# Reshaping a minibinder against TsaE

The target is the tRNA threonylcarbamoyladenosine biosynthesis protein TsaE from Candidatus Terrybacteria: MMIVPSDRSLERLGQRTARRILHQKKRQKGRFAAPSIIALVGPLGAGKTTFLRGFARGLGIRRRVVSPTFLLARRYRIPHRFEIRDSRFEIYPRWFWHLDVYRLHGHKDLAGLDFSEILVDPANIVAIEWAEKVKKALPKRTTWITFRHHSKGRIVHFRKPR

The starting binder has 93 residues: MRRRRRSIRERFTLNDNRFTLELVAKGNFIFFKLRPEEFDGDVFFGPPDSDEELRRQMAEIVRLLKLDHGDRVRTSGERLFRKFREIIRELLR

Predicted starting complex, target first:
């Protein structure tokens, strides 16, 4: 659990998190051939989207990341320079998926999006805002990140996979 | 009885911006994928419950695209809304 004092610090935390994921994938070729899934939980304004701007920047995505709250998802191409080629698998990671499930009633509403396939494809790095609404559909390996307001910034807490 | 369609794809141009709209059906659920052909970033959204919701979705798509790409985005949320309705009407035949 940490206090993050500013939006700039929160973006840097996101960037470092993405860089760590990419580094881990490099070091564990083949054995880390699973998607990286982060679930972001917290009230409006608690820093989820600010964190994700930094996270996307850490993946080399130059587009401004904005929460797709009235939509469902956006998908961004991860630059080729982060690709890992192994003897059996062509390329990963390839895609950053940004989901906002605020408008959904529950996990069943994702069935038509091929959500289960998105969550198992090692080509994907997936970030889900309001993820508590779809918790039952998320694999146990999901990293949960909780955001809360604090008088001196934000409280951010990373939980280990279940 | 005929099974539900799996996907239907429609390409269109609005104010020199090119798009591909794909309707994706799986089981009892329908989702839409909009690909702006000049830009990175597919957008996914669920079926609107009303014209008001559809207008809001289309406005948000254009707002997001303008944030990313500025003046290269020449169309508007209202034009995208009208085109989406036109496409859906044709699909229902």
């Amino acid at each position: 659990m940490m206090i993050v004092p500013s939006d700039r610090s929160l973006e840097r935390l996101g960037q470092r998190t993405a860089r760590r994921i990419l580094h881990q994938k490099k070091r564990q070729k083949g054995r880390f051939a699973a998607p990286s899934i982060i679930a972001l939980v917290g009230p409006l304004g608690a820093g989820k989207t600010t964190f994700l701007r930094g996270f996307a920047r850490g993946l080399g995505i130059r587009r401004r990341v904005v929460s797709p709250t009235f939509l469902l998802a956006r998908r961004y191409r991860i630059p080729h320079r982060f690709e890992i080629r192994d003897s059996r698998f062509e390329i990963y990671p390839r895609w950053f998926w940004h989901l906002d499930v605020y408008r959904l009633h529950g996990h069943k509403d994702l069935a038509g999006l091929d959500f289960s396939e998105i969550l198992v494809d090692p080509a994907n790095i997936v970030a889900i805002e309001w993820a508590e609404k779809v918790k039952k559909a998320l694999p146990k390996r999901t990293t949960w990140i909780t955001f809360r307001h604090h008088s001196k910034g934000r409280i951010v807490h990373f939980r280990k996979p279940r | 009885m005929r099974r539900r369609r799996r996907s239907i794809r429609e390409r269109f141009t609005l104010n020199d911006n090119r798009f591909t709209l794909e309707l994706v059906a799986k089981g009892n659920f329908i989702f839409f994928k909009l690909r702006p052909e000049e830009f990175d970033g597919d957008v996914f959204f669920g079926p609107p419950d009303s014209d008001e919701e559809l207008r809001r979705q289309m406005a948000e798509i254009v707002r997001l695209l303008k944030l990313d790409h500025g003046d290269r985005v020449r169309t508007s949320g209202e034009r995208l809304f009208r085109k989406f309705r036109e496409i859906i009407r044709e699909l229902l035949r």

The target site centres on a strand running from L72 to R77, with W95 and W97 alongside. Around it lie loops bearing R63, R64, F70, L71 and R103, and a helix from D109 to L113. The binder pairs its fourth strand with the target's strand and lays its first helix across the loops.

All structures and outcomes here are computed predictions, plausible but unverified by measurement. Each candidate makes one or two swaps in the parent, the best binder so far.

## P to R at position 47

Is this candidate better, worse or the same as its parent for binding? Far better, the model predicts, and it becomes the parent.

The loop proline has no lasting contact, whereas arginine packs against the target's D109 and forms a salt bridge, plausibly anchoring the loop. The binder's fourth strand also shifts by one residue, so F45 replaces F44 against the target's A73, W97 and L113.

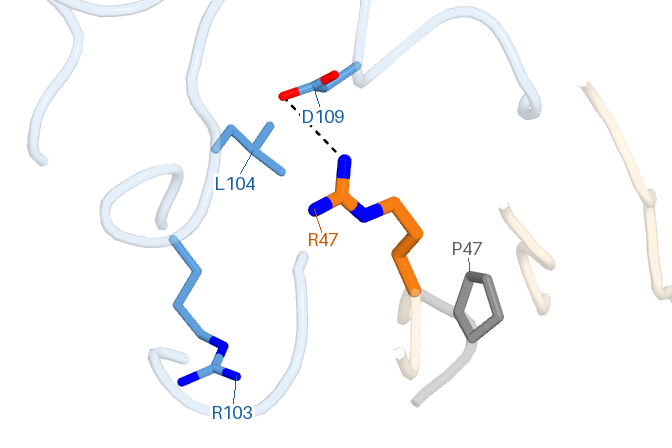
P to R at position 47 near target R103, L104 and D109, with the old side chain gray, the new orange and target residues blue. The close-ups each come from a single predicted structure, whose polar contacts are dashed; a bond that most other predictions lack is treated as absent in the text.

## D to N at position 40, L to I at position 67

Does this candidate show enhanced affinity? No, predicted affinity is diminished, and the parent stays.

In the binder's loop, D40 hydrogen-bonds to the target's R63 and salt-bridges R77; neutral asparagine only grazes W95. On the helix, I67 gains packing against target R64 and V66, but the binder shifts. The lost charge pair may matter, though neither swap is isolated.

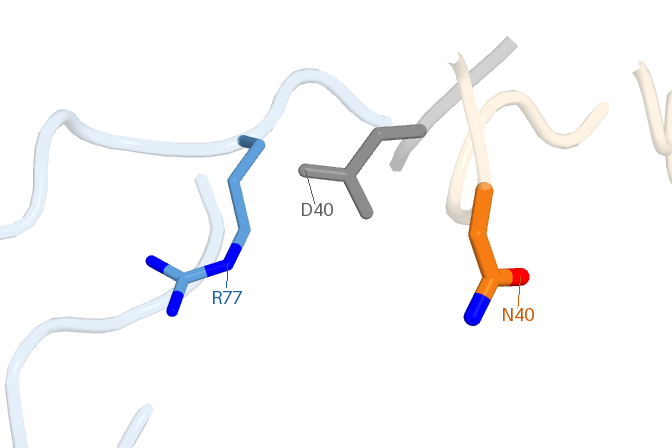
D to N at position 40 near target R77.

## R to K at position 47

Will lysine let the binder engage more strongly? No, less strongly in the prediction, so arginine stays.

Lysine keeps the salt bridge to the target's D109 but loses the packing. Arginine's broad, flat tip apparently offers something beyond charge.

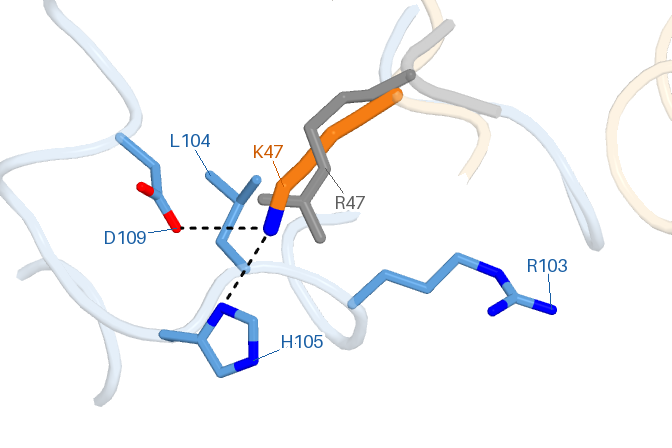
R to K at position 47 near target R103, L104, H105 and D109.

## F to L at position 45, L to D at position 67

Would you expect these swaps to help engagement? No, they should hinder it greatly, and both are dropped.

F45 pairs with the backbone of target L72 and A73 and covers A73, W97 and L113. Leucine sits against L71 instead, as the strand slips back to its starting alignment. Residue 67 only brushes target R64 either way. Losing the ring is the likelier cause, although the swaps come together.

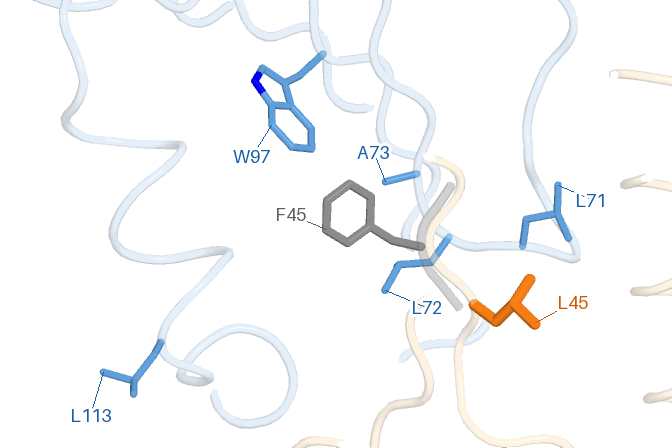
F to L at position 45 near target L71, L72, A73, W97 and L113.

## F to Y at position 45, E to L at position 53

Would ordering this candidate give me a better binder? Yes, a better one by prediction, and both swaps carry forward.

Tyrosine retains phenylalanine's strand pairing and hydrophobic contacts. On the helix, L53 trades a salt bridge with the target's R103 for packing against it, which arginine's long carbon chain allows. Either swap could supply the gain.

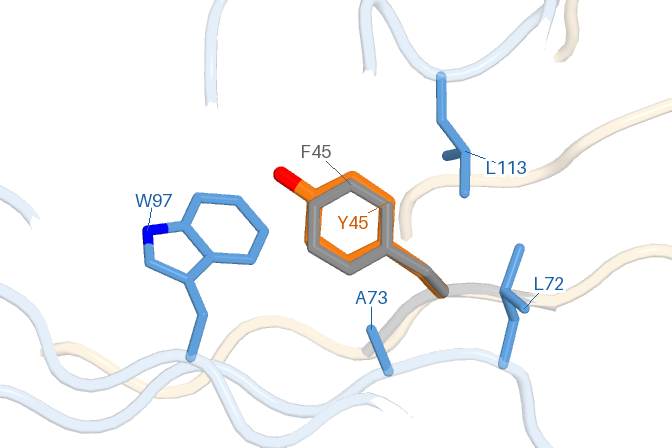
F to Y at position 45 near target L72, A73, W97 and L113.

## Q to W at position 57, I to F at position 61

Does this candidate gain or lose affinity? It is predicted to lose a great deal, so the parent stands.

Q57 hydrogen-bonds to the backbone of target F70 and packs against F70 and L71; tryptophan keeps only the L71 contact. F61 scarcely reaches L71, which isoleucine packs against. Two large rings probably fit poorly on this helix face.

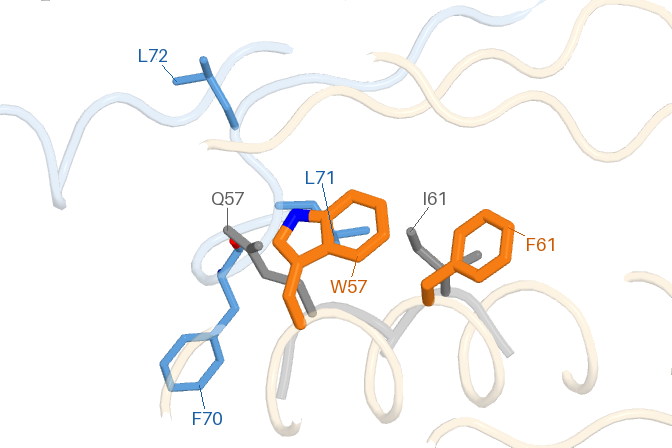
Q to W at position 57 and I to F at position 61 near target F70, L71 and L72.

## V to I at position 43

Is isoleucine better, worse or the same here? About the same in the model, and valine stays.

Both strand residues pair with the backbone of the target's R75 and rest on its side chain. An extra carbon seems to add little.

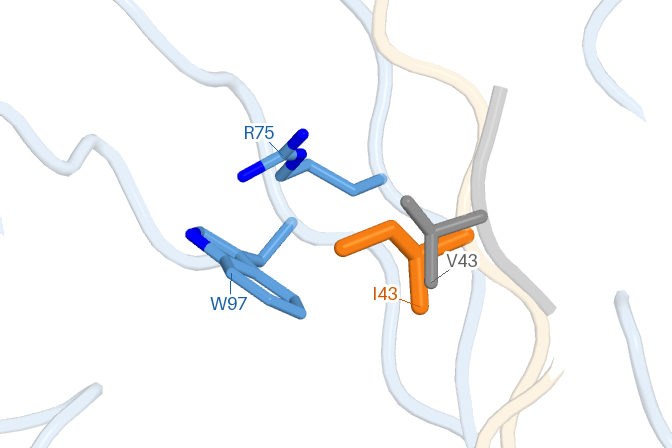
V to I at position 43 near target R75 and W97.

## V to E at position 43

Does glutamate enhance affinity? Yes, predicted affinity is enhanced, and this candidate becomes the parent.

E43 preserves valine's contacts and adds a salt bridge to the target's R75. Nearby, the binder's G41 gains backbone pairing with target R77. Since isoleucine makes no difference, complementary charge is the likely benefit.

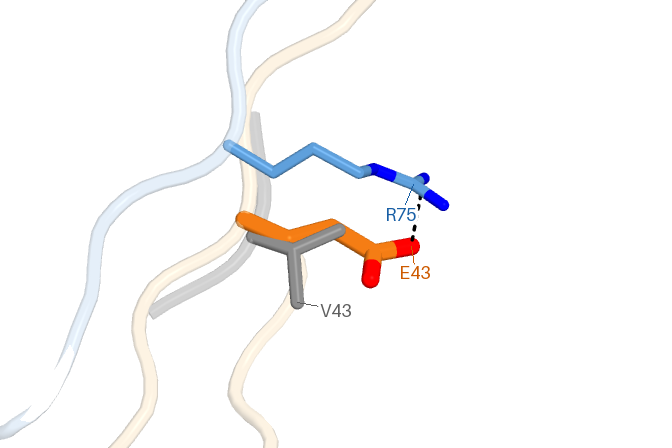
V to E at position 43 near target R75.

## E to L at position 37

Will leucine let the binder engage more strongly? No, about as strongly by prediction, and it is not kept.

Neither residue holds a contact from this loop position, so the chemistry probably goes unnoticed by the target.

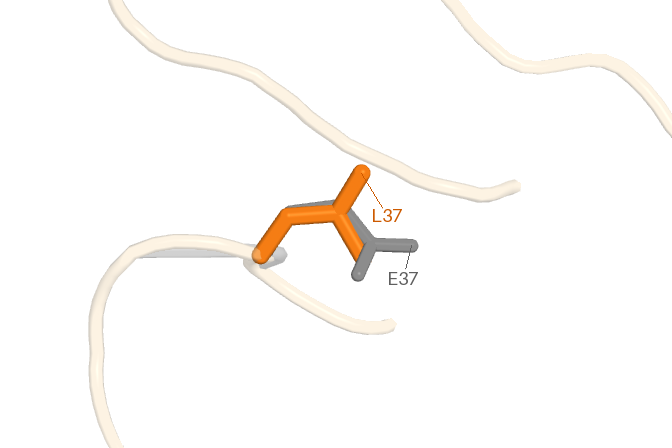
E to L at position 37, with no target residue close enough to draw.

## F to N at position 39

Would you expect asparagine to help? No, modelled engagement seems unaffected, and the parent stays.

This loop phenylalanine makes no persistent contact, and asparagine merely skims the target's R63 and R74. Neighbouring hydrogen bonds rearrange without evident benefit.

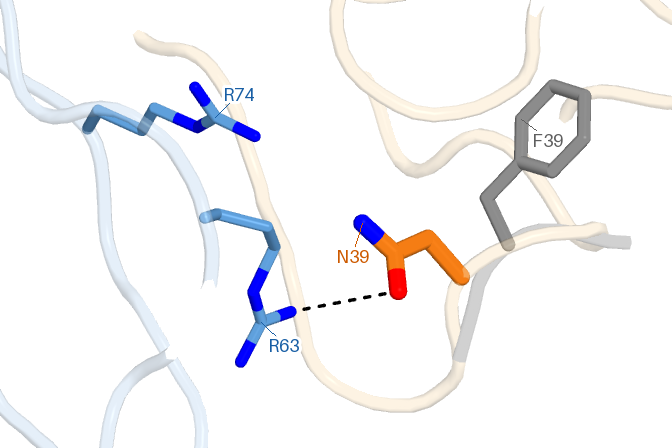
F to N at position 39 near target R63 and R74.

## Y to G at position 45

Would ordering this candidate give me a better binder? No, a far worse one is predicted, so tyrosine stays.

Glycine keeps the backbone bonds to target L72 and A73 but leaves A73, W97 and L113 without the ring. This lone swap suggests that strand pairing needs hydrophobic burial beside it, though glycine's flexibility may also hurt.

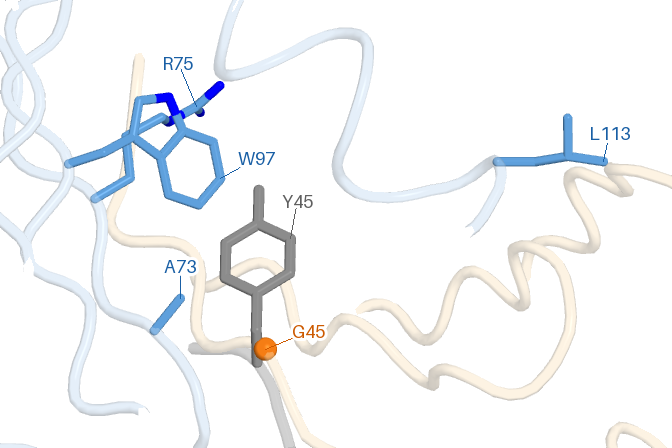
Y to G at position 45 near target A73, R75, W97 and L113.

## F to I at position 32

Does this candidate gain or lose affinity? Neither; computed affinity is essentially unchanged, and the swap is dropped.

From the third strand, F32 touches the target's L71, while isoleucine loses touch. The binder's E60 gains contacts with that same loop, perhaps compensating.

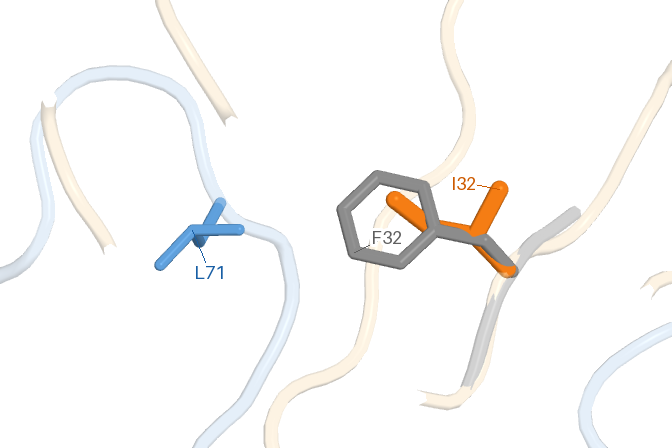
F to I at position 32 near target L71.

## D to S at position 40

Is serine better, worse or the same here? About the same, the model says, and aspartate stays.

Both hydrogen-bond to the target's R63 through their backbone. In this parent D40 has no salt bridge to target R77, so its charge appears dispensable.

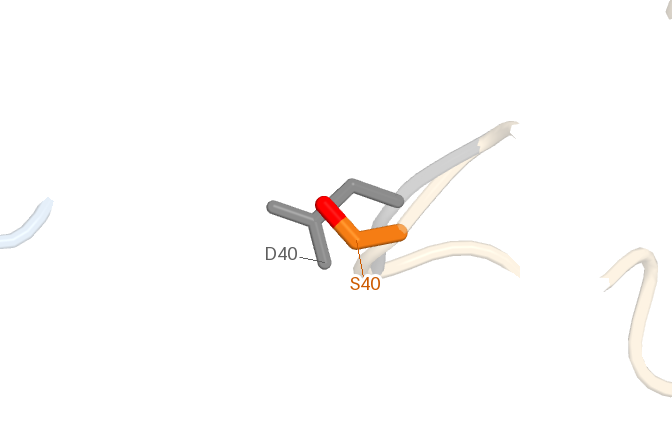
D to S at position 40, with no target residue close enough to draw.

## L to R at position 67, H to F at position 69

Does this candidate show enhanced affinity? No, predicted affinity is comparable, and neither swap is kept.

Both original helix residues make only glancing contact. R67 packs against the target's R64 but brings like charges together, while F69 packs against target R63. The added packing may be offset by repulsion and by contacts lost elsewhere.

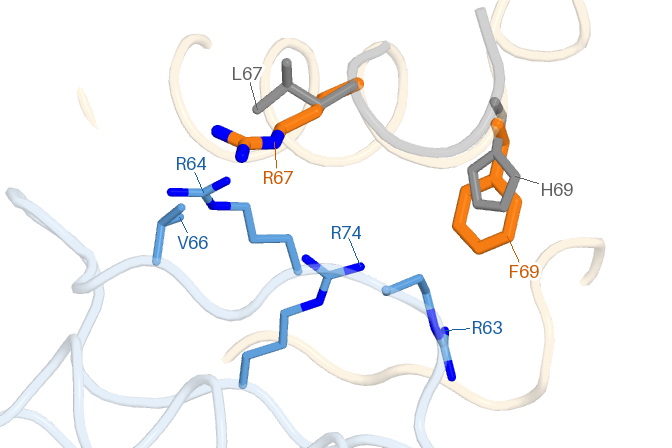
L to R at position 67 and H to F at position 69 near target R63, R64, V66 and R74.

## F to Y at position 31

Will tyrosine let the binder engage more strongly? No, about as strongly in the model, so phenylalanine stays.

F31, on the third strand, packs against target L72, D109, L110 and G112. Tyrosine gives up L72 and L110 but hydrogen-bonds to the backbone of D109, seemingly an even trade.

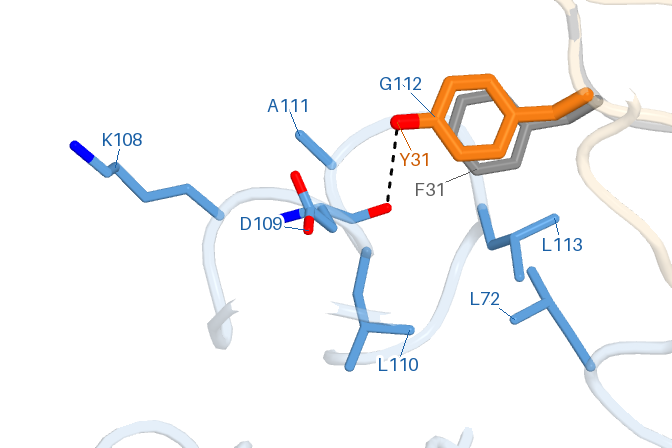
F to Y at position 31 near target L72 and K108 through L113.

## L to A at position 67, D to I at position 68

Would you expect these swaps to help engagement? No, they should hinder it severely, and the parent stands.

Alanine loses only a faint touch on the target's R64. I68 still packs against target R63 but forfeits aspartate's salt bridge to R74 and hydrogen bond to the R64 backbone. Those polar losses probably dominate, though neither swap is isolated.

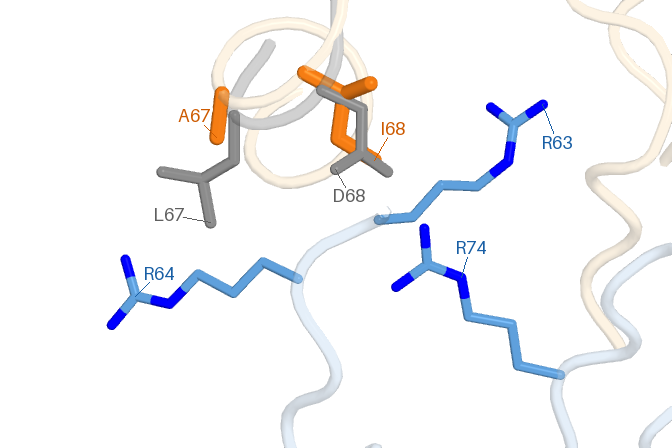
D to I at position 68 and L to A at position 67 near target R63, R64 and R74.

## D to Y at position 40

Would ordering this candidate give me a better binder? No, an equivalent one is predicted, and the parent stays.

Tyrosine keeps the backbone bond to the target's R63 and adds a hydrogen bond to R77. As with serine, the side chain seems to matter little.

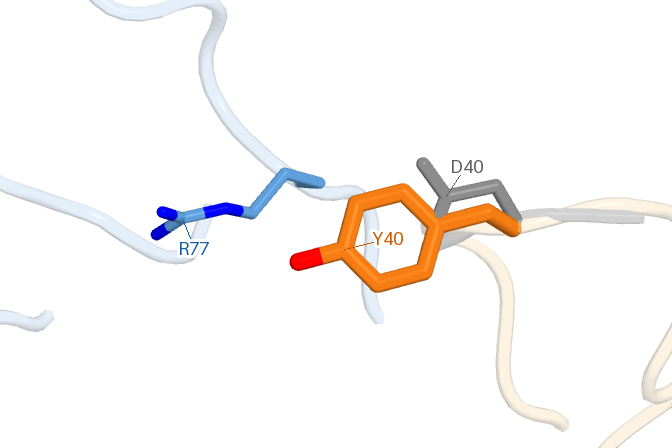
D to Y at position 40 near target R77.

## G to L at position 41, I to D at position 61

Does this candidate gain or lose affinity? It loses heavily in the prediction, and both swaps are dropped.

L41 packs against the target's R77 but loses glycine's backbone pairing with it. D61 replaces hydrophobic packing on target L71 with a charge that hardly makes contact. Either change could be responsible.

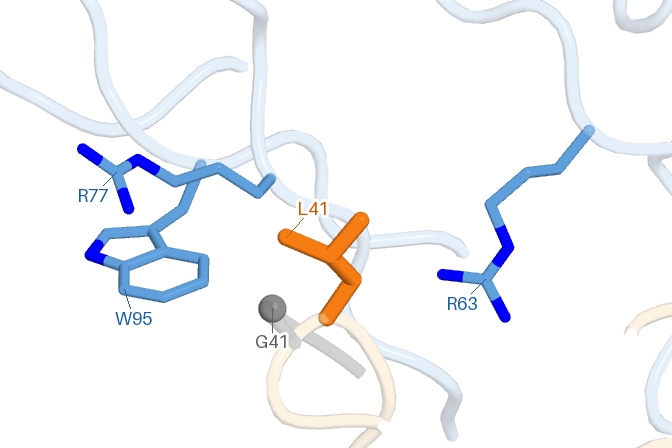
G to L at position 41 near target R63, R77 and W95.

## What the target wants

The best design carries V to E at position 43, F to Y at position 45, P to R at position 47 and E to L at position 53. It is predicted to bind far better than the start, with a confidently modelled interface: MRRRRRSIRERFTLNDNRFTLELVAKGNFIFFKLRPEEFDGDEFYGRPDSDELLRRQMAEIVRLLKLDHGDRVRTSGERLFRKFREIIRELLR

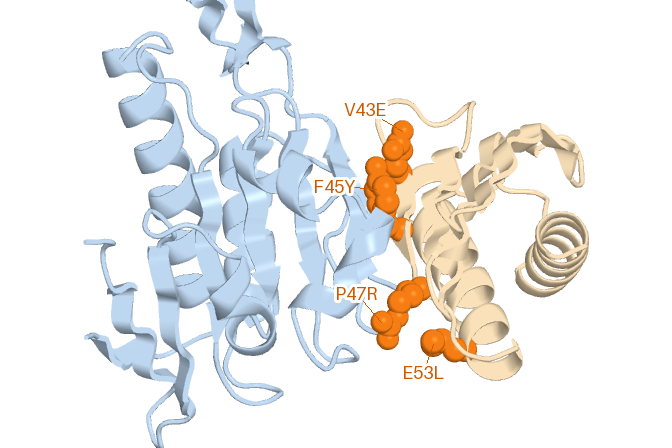
The final complex, with the target pale blue, the binder pale orange and changed side chains as orange spheres.

The predictions favor a paired strand with an aromatic ring at binder position 45, covering target A73, W97 and L113. They favor charge partners on either side: glutamate at 43 for target R75, and arginine rather than lysine at 47 for target D109.

Paired swaps, which are less conclusive, support leucine at 53 and keeping the binder's G41, Q57, I61 and D68. These meet target R103, R77, F70, L71 and R74, respectively. Position 31 accepts either ring tried, while 32, 37, 39 and, in the later parent, 40 tolerate change without gain.

The predictions argue against removing the ring at 45 and, more tentatively, against crowding target L71 with large rings, facing it with a charge at 61, or making position 68 hydrophobic.